The target is a Fur family transcriptional regulator from the Asgard group.

Target sequence: MEERLRESGLRITPQRLELLRVLEKHGKDHPSFSQVYEAVRTRLQSVSQSTVLKNMATFEDMGIVRSFSFRGETHYELNPKPHVNLIDATGKIVDIEGGEIKKVLNELIDTIKREAGIETKTLLVMVE

Starting minibinder sequence: SDNRDEFEIRIKNHPDGTITVRYLYDGRERFRARGPADDPRFLAYVLRQFARMLRQVAREREAQ

A model of the two together, with the target as the first chain:
């Protein structure tokens, strides 16, 4: 991920490096903003919520993460390959992936392009 | 323009064996239906409504 920042032309800052480290470690657990912020603060105690939020928005614009709303809070996922988000019996978000799921999701993306003329940037599929 | 072109499909399972299917575009709900999860006629209906919603979105974008 650090190389992606350099390729994009973004400045390498301690806040961005720590945020990337947190996302590499925890991003597959669909962390909430609150969870990301608390994790970053472990090493960067003075970082503000607004700084973290701004950097997360920048990372989303770059395609490093995808954000989505779940139960009133923003959550994030890393490397948004086509998949389905399943909400298990404990309320946890679990990714469902596989060749057949991927084929269906790609057909949906193709249908959006054909029917609406839109190259969609995000497609969220959530099953509870 | 202000369009983000973000599409969501949200499915909720119910104890009675029905599902609720919702389609959202840019955070706004465009379609909602509840029906039997194992009925191909219901499933075909919700898929046709996805295509209909896409055409409505395309018309709205053109009007902007």
């Amino acid at each position: 991920m650090e190389e992606r920042l350099r390729e994009s032309g973004l400045r390498i800052t301690p806040q961005r490096l720590e945020l990337l480290r947190v996302l590499e470690k925890h991003g597959k657990d669909h962390p909430s903003f609150s969870q990301v912020y608390e994790a970053v603060r472990t090493r960067l105690q003075s970082v503000s919520q607004s700084t973290v939020l701004k950097n997360m928005a920048t990372f989303e614009d770059m395609g490093i993460v995808r954000s989505f709303s779940f139960r009133g809070e923003t959550h994030y996922e890393l490397n948004p390959k086509p998949h389905v988000n399943l909400i298990d019996a404990t309320g946890k978000i679990v990714d469902i992936e596989g060749g057949e799921i991927k084929k269906v999701l790609n057909e949906l993306i193709d249908t959006i392009k054909r029917e609406a003329g839109i190259e969609t940037k995000t497609l969220l599929v959530m099953v509870e | 323009s202000d369009n983000r072109d973000e599409f969501e499909i949200r499915i909720k399972n119910h104890p009675d064996g029905t599902i609720t299917v919702r389609y959202l575009y840019d955070g706004r709900e465009r379609f909602r239906a509840r029906g039997p999860a194992d009925d191909p006629r219901f499933l075909a209906y919700v898929l046709r409504q996805f295509a209909r919603m896409l055409r409505q979105v395309a018309r709205e974008r053109e009007a902007q």

All structures and binding effects described here are predicted by computation, and none has been measured in a laboratory.

## Mutant 1: E8D

The starting design is the first parent, and E8 in its first strand rests against the target's L124. What happens when E8D keeps the charge but shortens the side chain by one carbon?

The substitution is expected to reduce affinity sharply, so the parent stays. The mutant has no reliable bound structure, though aspartate may simply be too short to cover L124.

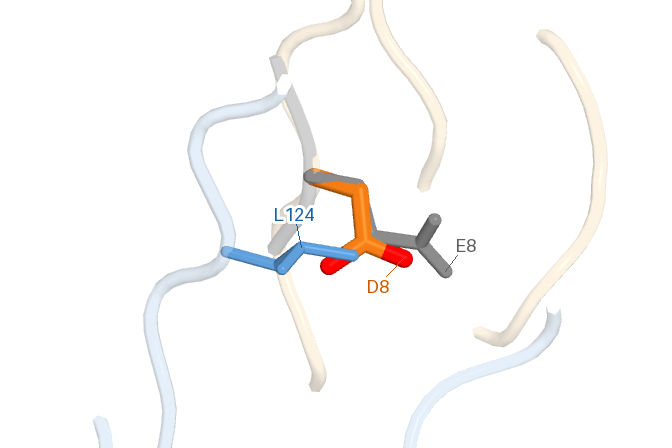
E8D overlaid on the parent's pose near target L124, with the old side chain in gray, the new one in orange and the target's residues in blue. Throughout, dashed lines are the polar contacts of just the one model drawn; the text follows the consensus of the predictions, so the two can differ.

## Mutant 2: I9Q

The binder's I9 forms backbone hydrogen bonds with target L124 and M126, while its side chain lies against V125. Can the position take a polar residue, as in I9Q?

Predicted affinity falls steeply, and isoleucine is kept. The mutant cannot be placed on the target with confidence. A likely reason is that burying an amide against valine strips away water without offering the side chain a hydrogen-bond partner.

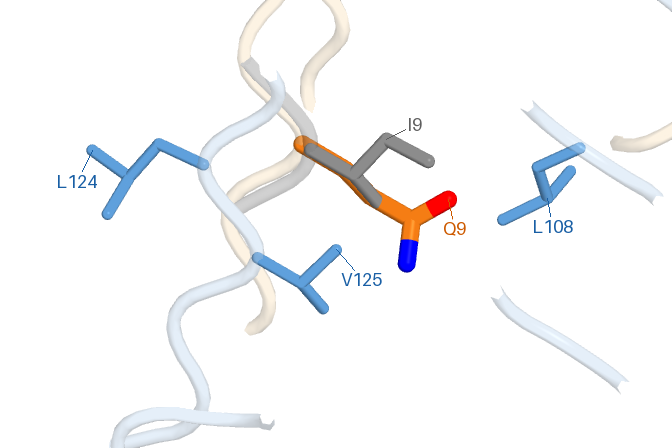
I9Q overlaid on the parent's pose, beside target L108, L124 and V125.

## Mutant 3: R55N

R55, on the binder's helix, only grazes the target's E115. Does it matter if R55N puts a short, neutral residue there?

It does: R55N is expected to reduce affinity and is dropped. The bound arrangement is uncertain, and so light a contact explains little, but a positive charge may attract E115 even from a distance.

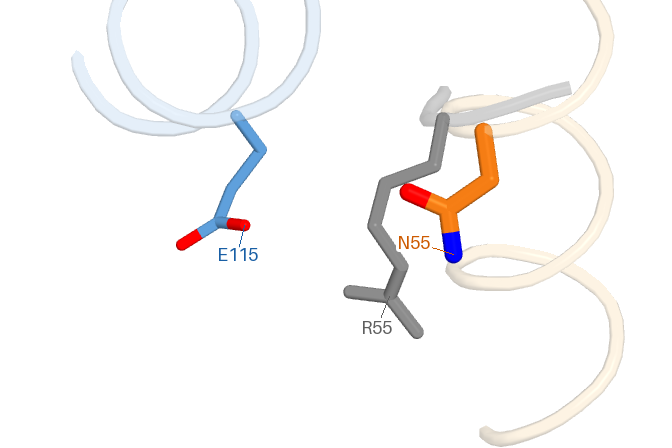
R55N beside target E115.

## Mutant 4: N13D and F50I

The binder's N13 hydrogen-bonds to the backbone of target E128, and its F50 leans on L108 and I112 in a target helix. How do N13D and F50I fare together?

A large loss of affinity is predicted, with no dependable pose, and neither is kept. Isoleucine may not reach as far as the ring, and aspartate may be repelled by E128, but their effects cannot be separated.

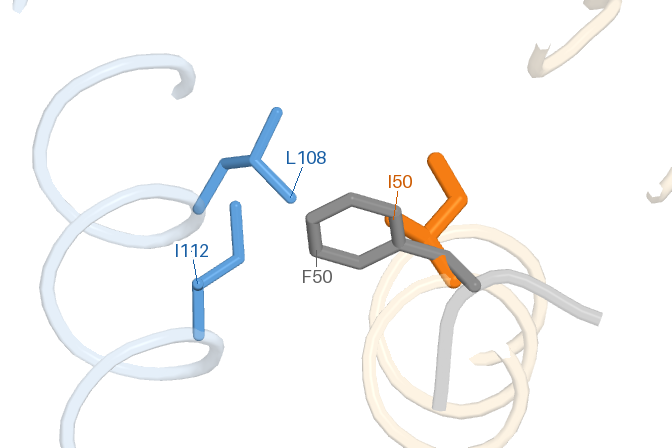
F50I with target L108 and I112.

## Mutant 5: F7I and I9V

The binder's F7 nestles among target I112, I118 and T120 and pairs its backbone with L124, while binder I9 touches V125. Is it enough that F7I and I9V keep both positions hydrophobic?

The pair is expected to reduce affinity, so the parent stands. How this mutant would sit is unclear, but both side chains shrink and could leave gaps beside the paired strands.

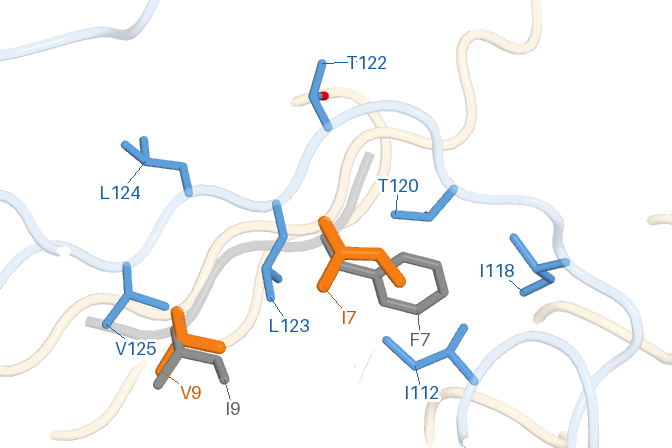
F7I and I9V with target residues including I112, I118, T120 and V125.

## Mutant 6: F7R and I11T

Binder I11 touches target V127 and pairs its backbone with M126 and E128. What follows when I11T is combined with F7R, which replaces the ring beside target I112 and I118?

Modelled affinity drops far below the parent's, and both are discarded. No convincing complex emerges. Each substitution brings a polar group to a nonpolar contact, so either could be responsible.

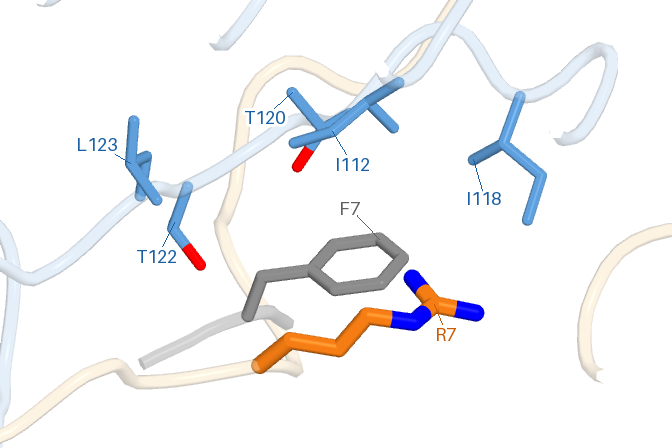
F7R overlaid on the parent's pose, near target I112, I118 and T120.

## Mutant 7: A33V

A33 lies in the binder's third strand and has no lasting contact with the target. Does A33V, which installs a residue that generally favors strands, make a difference?

Affinity is expected to stay about the same, and the parent is retained. Valine makes no steady contact either, which probably explains the indifference.

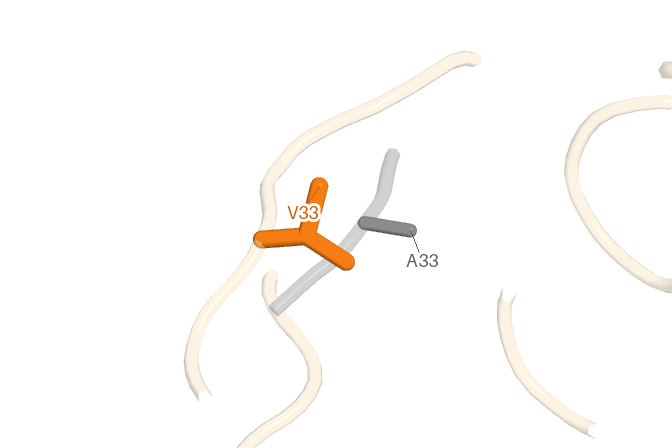
A33V, with no target residue near enough to be drawn.

## Mutant 8: I11L and L54F

L54 on the binder's helix fits against target T111, I112, E115 and A116. What if L54F enlarges it while I11L reshapes the side chain on target V127?

Together they are expected to reduce affinity greatly, and neither is carried forward. With no trustworthy pose, one can only suspect that the ring crowds the target helix or that leucine suits the strand less well.

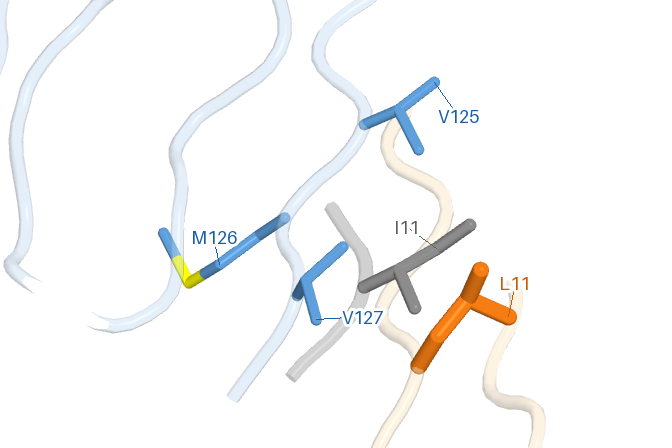
I11L with target V125, M126 and V127.

## Mutant 9: E8Q and F50M

E8Q removes the charge from the residue on target L124, and F50M puts a flexible chain in place of the ring on target L108 and I112. Do these roughly similar sizes serve as well?

The prediction is a severe loss of affinity, leaving the parent in place. The binding geometry is unresolved, and the cause could be the missing charge, the missing ring or both.

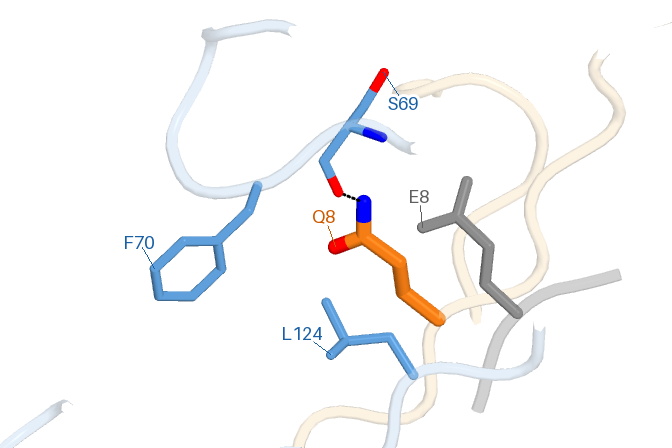
E8Q with target S69, F70 and L124.

## Mutant 10: E6R and A58R

E6, in a binder loop, sits close to the target's E60, and A58 on the binder's helix touches target A116. What do two arginines, E6R and A58R, do here?

They are expected to enhance affinity greatly, and this mutant becomes the parent. R6 forms a salt bridge with E60 and a hydrogen bond to the backbone of target S67. R58 keeps the A116 contact and hydrogen-bonds to the backbone of target R114. Elsewhere, binder K12 meets target E128, and binder F7 loses touch with target T120. Turning repulsion into attraction plausibly helps, although neither arginine is tested alone.

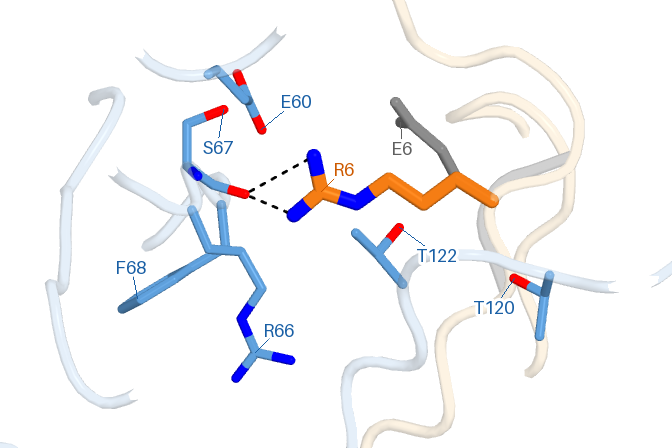
E6R with target residues including E60, R66 and S67.

## Mutant 11: A51R

A51, on the binder's helix, makes no consistent contact with the target. Does the much longer side chain of A51R change anything?

A51R is expected to enhance affinity and joins the parent. The arginine forms a salt bridge with target E115, while binder K12 loses its contact with target E128. Length and positive charge probably let this position reach an acid that alanine cannot.

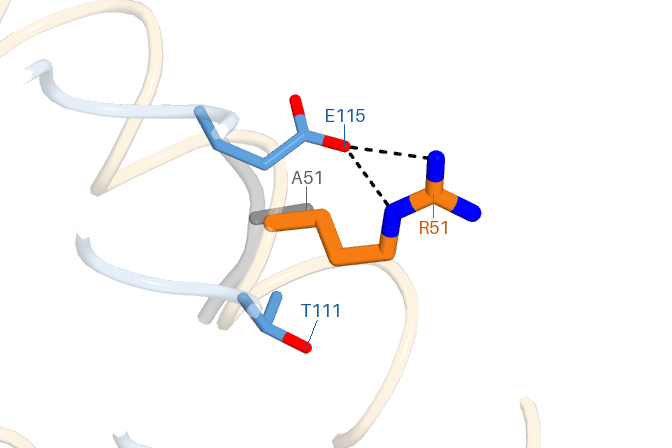
A51R with target T111 and E115.

## Mutant 12: Y25Q and L54R

Y25, in the binder's second strand, touches target I118, and binder L54 lies against T111, I112, E115 and A116. With that glutamate nearby, how does L54R fare alongside Y25Q?

Computed affinity is far lower, no clear pose is found, and both are rejected. Position 54 seems to need nonpolar packing more than charge, though losing the tyrosine ring could also contribute.

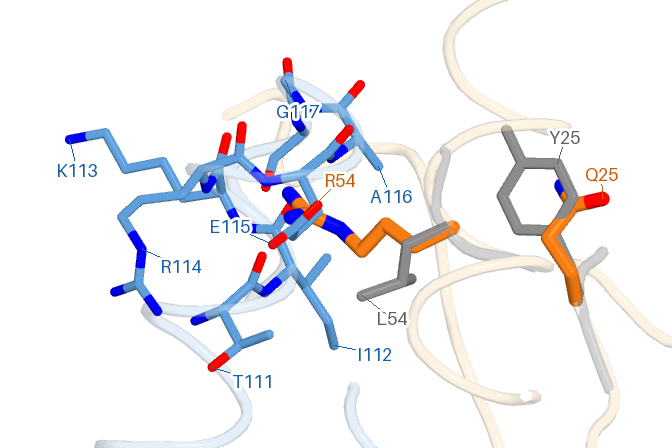
L54R and Y25Q overlaid on the parent's pose, with target residues T111 through I118.

## Mutant 13: I9L

In the current parent, I9 touches target L108 and V125 and pairs its backbone with L124 and M126. Does moving the side chain's branch point with I9L matter?

Predicted affinity is essentially unchanged, so I9 remains. Leucine preserves the backbone bonds and the V125 contact, though not the one with L108, and binder K12 regains target E128. Set beside I9Q, this suggests that hydrophobic bulk matters more here than exact shape.

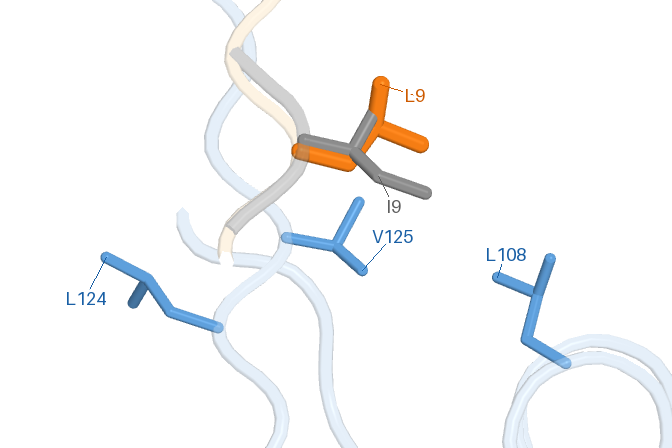
I9L with target L108, L124 and V125.

## Mutant 14: L47W and R61K

On the binder's helix, L47 has no stable target contact, and R61 rests on target I118. What comes of pairing L47W with R61K?

This pair is expected to enhance affinity, and both pass into the parent. W47 reaches target L108 and T111, K61 stays on I118, and binder K12 touches target E128 again. The added nonpolar packing is a tempting explanation, but the gain cannot be assigned to either substitution.

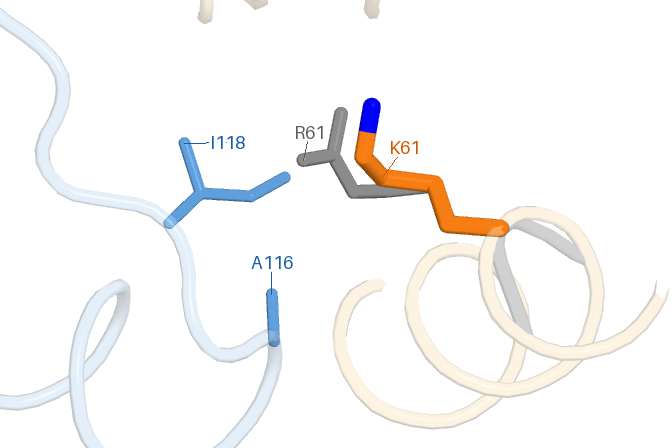
R61K with target A116 and I118.

## Mutant 15: F7S and E8T

Binder F7 fills the space by target I112, I118 and T120, and binder E8 lies on L124. Can the small hydroxyl side chains of F7S and E8T take their places?

The mutant is expected to reduce affinity markedly and is set aside. S7 hydrogen-bonds with target R66, T120, T122 and L124, and T8 bonds to R66 while still touching L124. However, position 7 no longer packs against I112 or I118, and binder D5 and R6 lose hydrogen bonds to the target. The new polar contacts apparently cannot repay these losses.

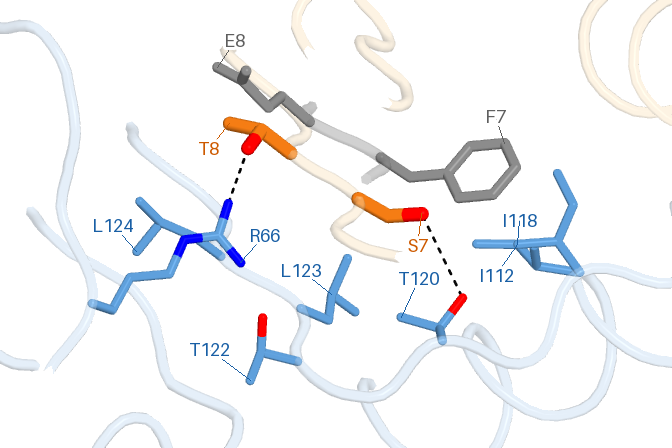
F7S and E8T with target residues including R66, I112, I118, T120 and L124.

## Mutant 16: N13H and F50L

The parent's N13 bonds to the backbone of target E128, and its F50 touches target I112. What is the effect of N13H with F50L?

Affinity is predicted to fall, so the parent is kept. H13 preserves the hydrogen bonds, whereas L50 leaves I112 and only brushes target L108. Binder R6 also gains a contact with target T122. Thinner packing at position 50 is the likelier cause, though histidine is not ruled out.

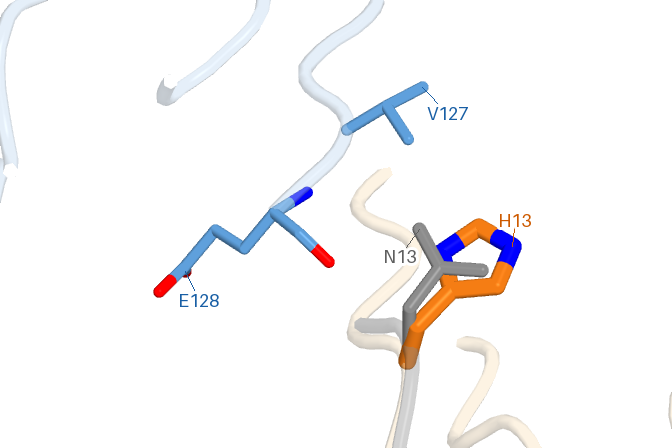
N13H with target V127 and E128.

## Mutant 17: A44V and W47K

A44 on the binder's helix has no regular target contact, while W47 covers target L108 and T111. How does the design respond to A44V and W47K?

Expected affinity holds about level, and neither is adopted. Neither new residue engages the target steadily. The tryptophan's packing therefore looks dispensable, unless these substitutions compensate in a way the contacts do not show.

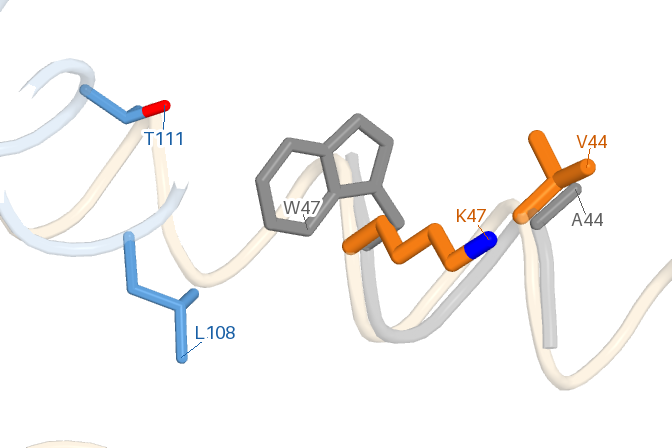
W47K and A44V with target L108 and T111.

## Mutant 18: E8M and K12R

In the binder's first strand, E8 touches target L124 and K12 touches target E128. What if E8M makes one hydrophobic while K12R keeps the other positive?

A steep drop in affinity is expected, and the parent is unchanged. M8 keeps L124 and adds target F68, while R12 scarcely reaches E128. Binder R10 gains a salt bridge to E128, but binder N13 loses a hydrogen bond there, and binder D5 and F7 lose their contacts with target T120. These mixed changes do not readily explain so large an effect.

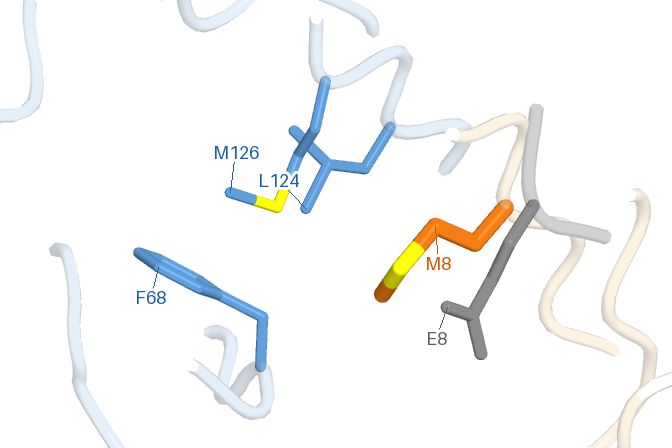
E8M with target F68, L124 and M126.

## Mutant 19: F7E and I11L

F7E puts an acid where the ring meets target I112, I118 and T120, and I11L alters the residue on target V127. How does this combination compare with the parent?

It is expected to reduce affinity and is not kept. L11 retains the contacts of isoleucine. E7 still touches I112 and hydrogen-bonds with target R66 and T120, but it loses I118, and binder D5 lets go of I118 and T120. A charge probably suits this nonpolar patch poorly, although I11L may share the cost.

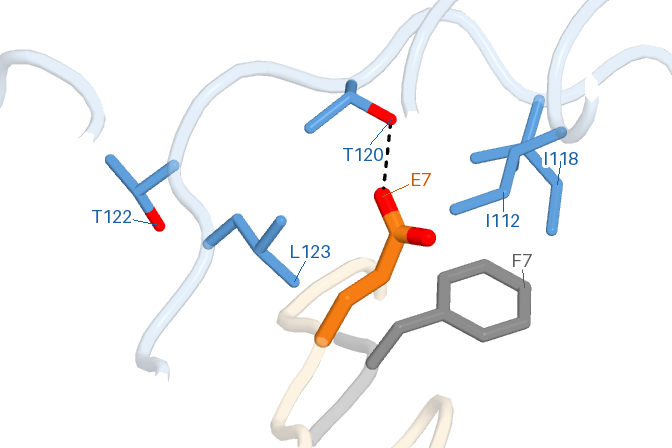
F7E with target residues including I112, I118 and T120.

## What the target wants

The best design overall is mutant 14, which carries E6R, L47W, A51R, A58R and R61K and is predicted to bind far more strongly than the start.

Its sequence is: SDNRDRFEIRIKNHPDGTITVRYLYDGRERFRARGPADDPRFLAYVWRQFRRMLRQVRREKEAQ

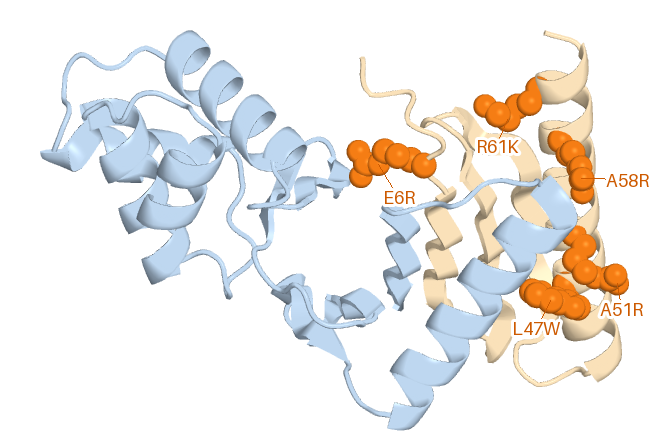
The final complex, with the target in pale blue, the binder in pale orange and the side chains that differ from the start as orange spheres.

The predictions favor a binder whose first strand pairs with the target's strand from L124 to E128, through the backbones of binder positions 7, 9, 11 and 13. Along it they prefer phenylalanine at 7, isoleucine or leucine at 9, and glutamate at 8, although the reason for glutamate is unclear. Isoleucine at 11, F50 and L54 on the binder's helix, and binder Y25 complete the nonpolar face. These four are only ever changed alongside another residue, so their individual importance is less certain.

Around that face, the predictions favor long, positive side chains: arginine at 6 near target E60, at 51 and 55 near target E115, and at 58 by the backbone of target R114. In the confidently modelled final complex, it is R55 rather than R51 that bridges to E115. Binder positions 33, 44 and 47 appear more forgiving.

The computed results argue against placing an acid next to target E60, shrinking the rings at binder positions 7 and 50, and putting polar or charged side chains into the nonpolar face, even when they bring new hydrogen bonds.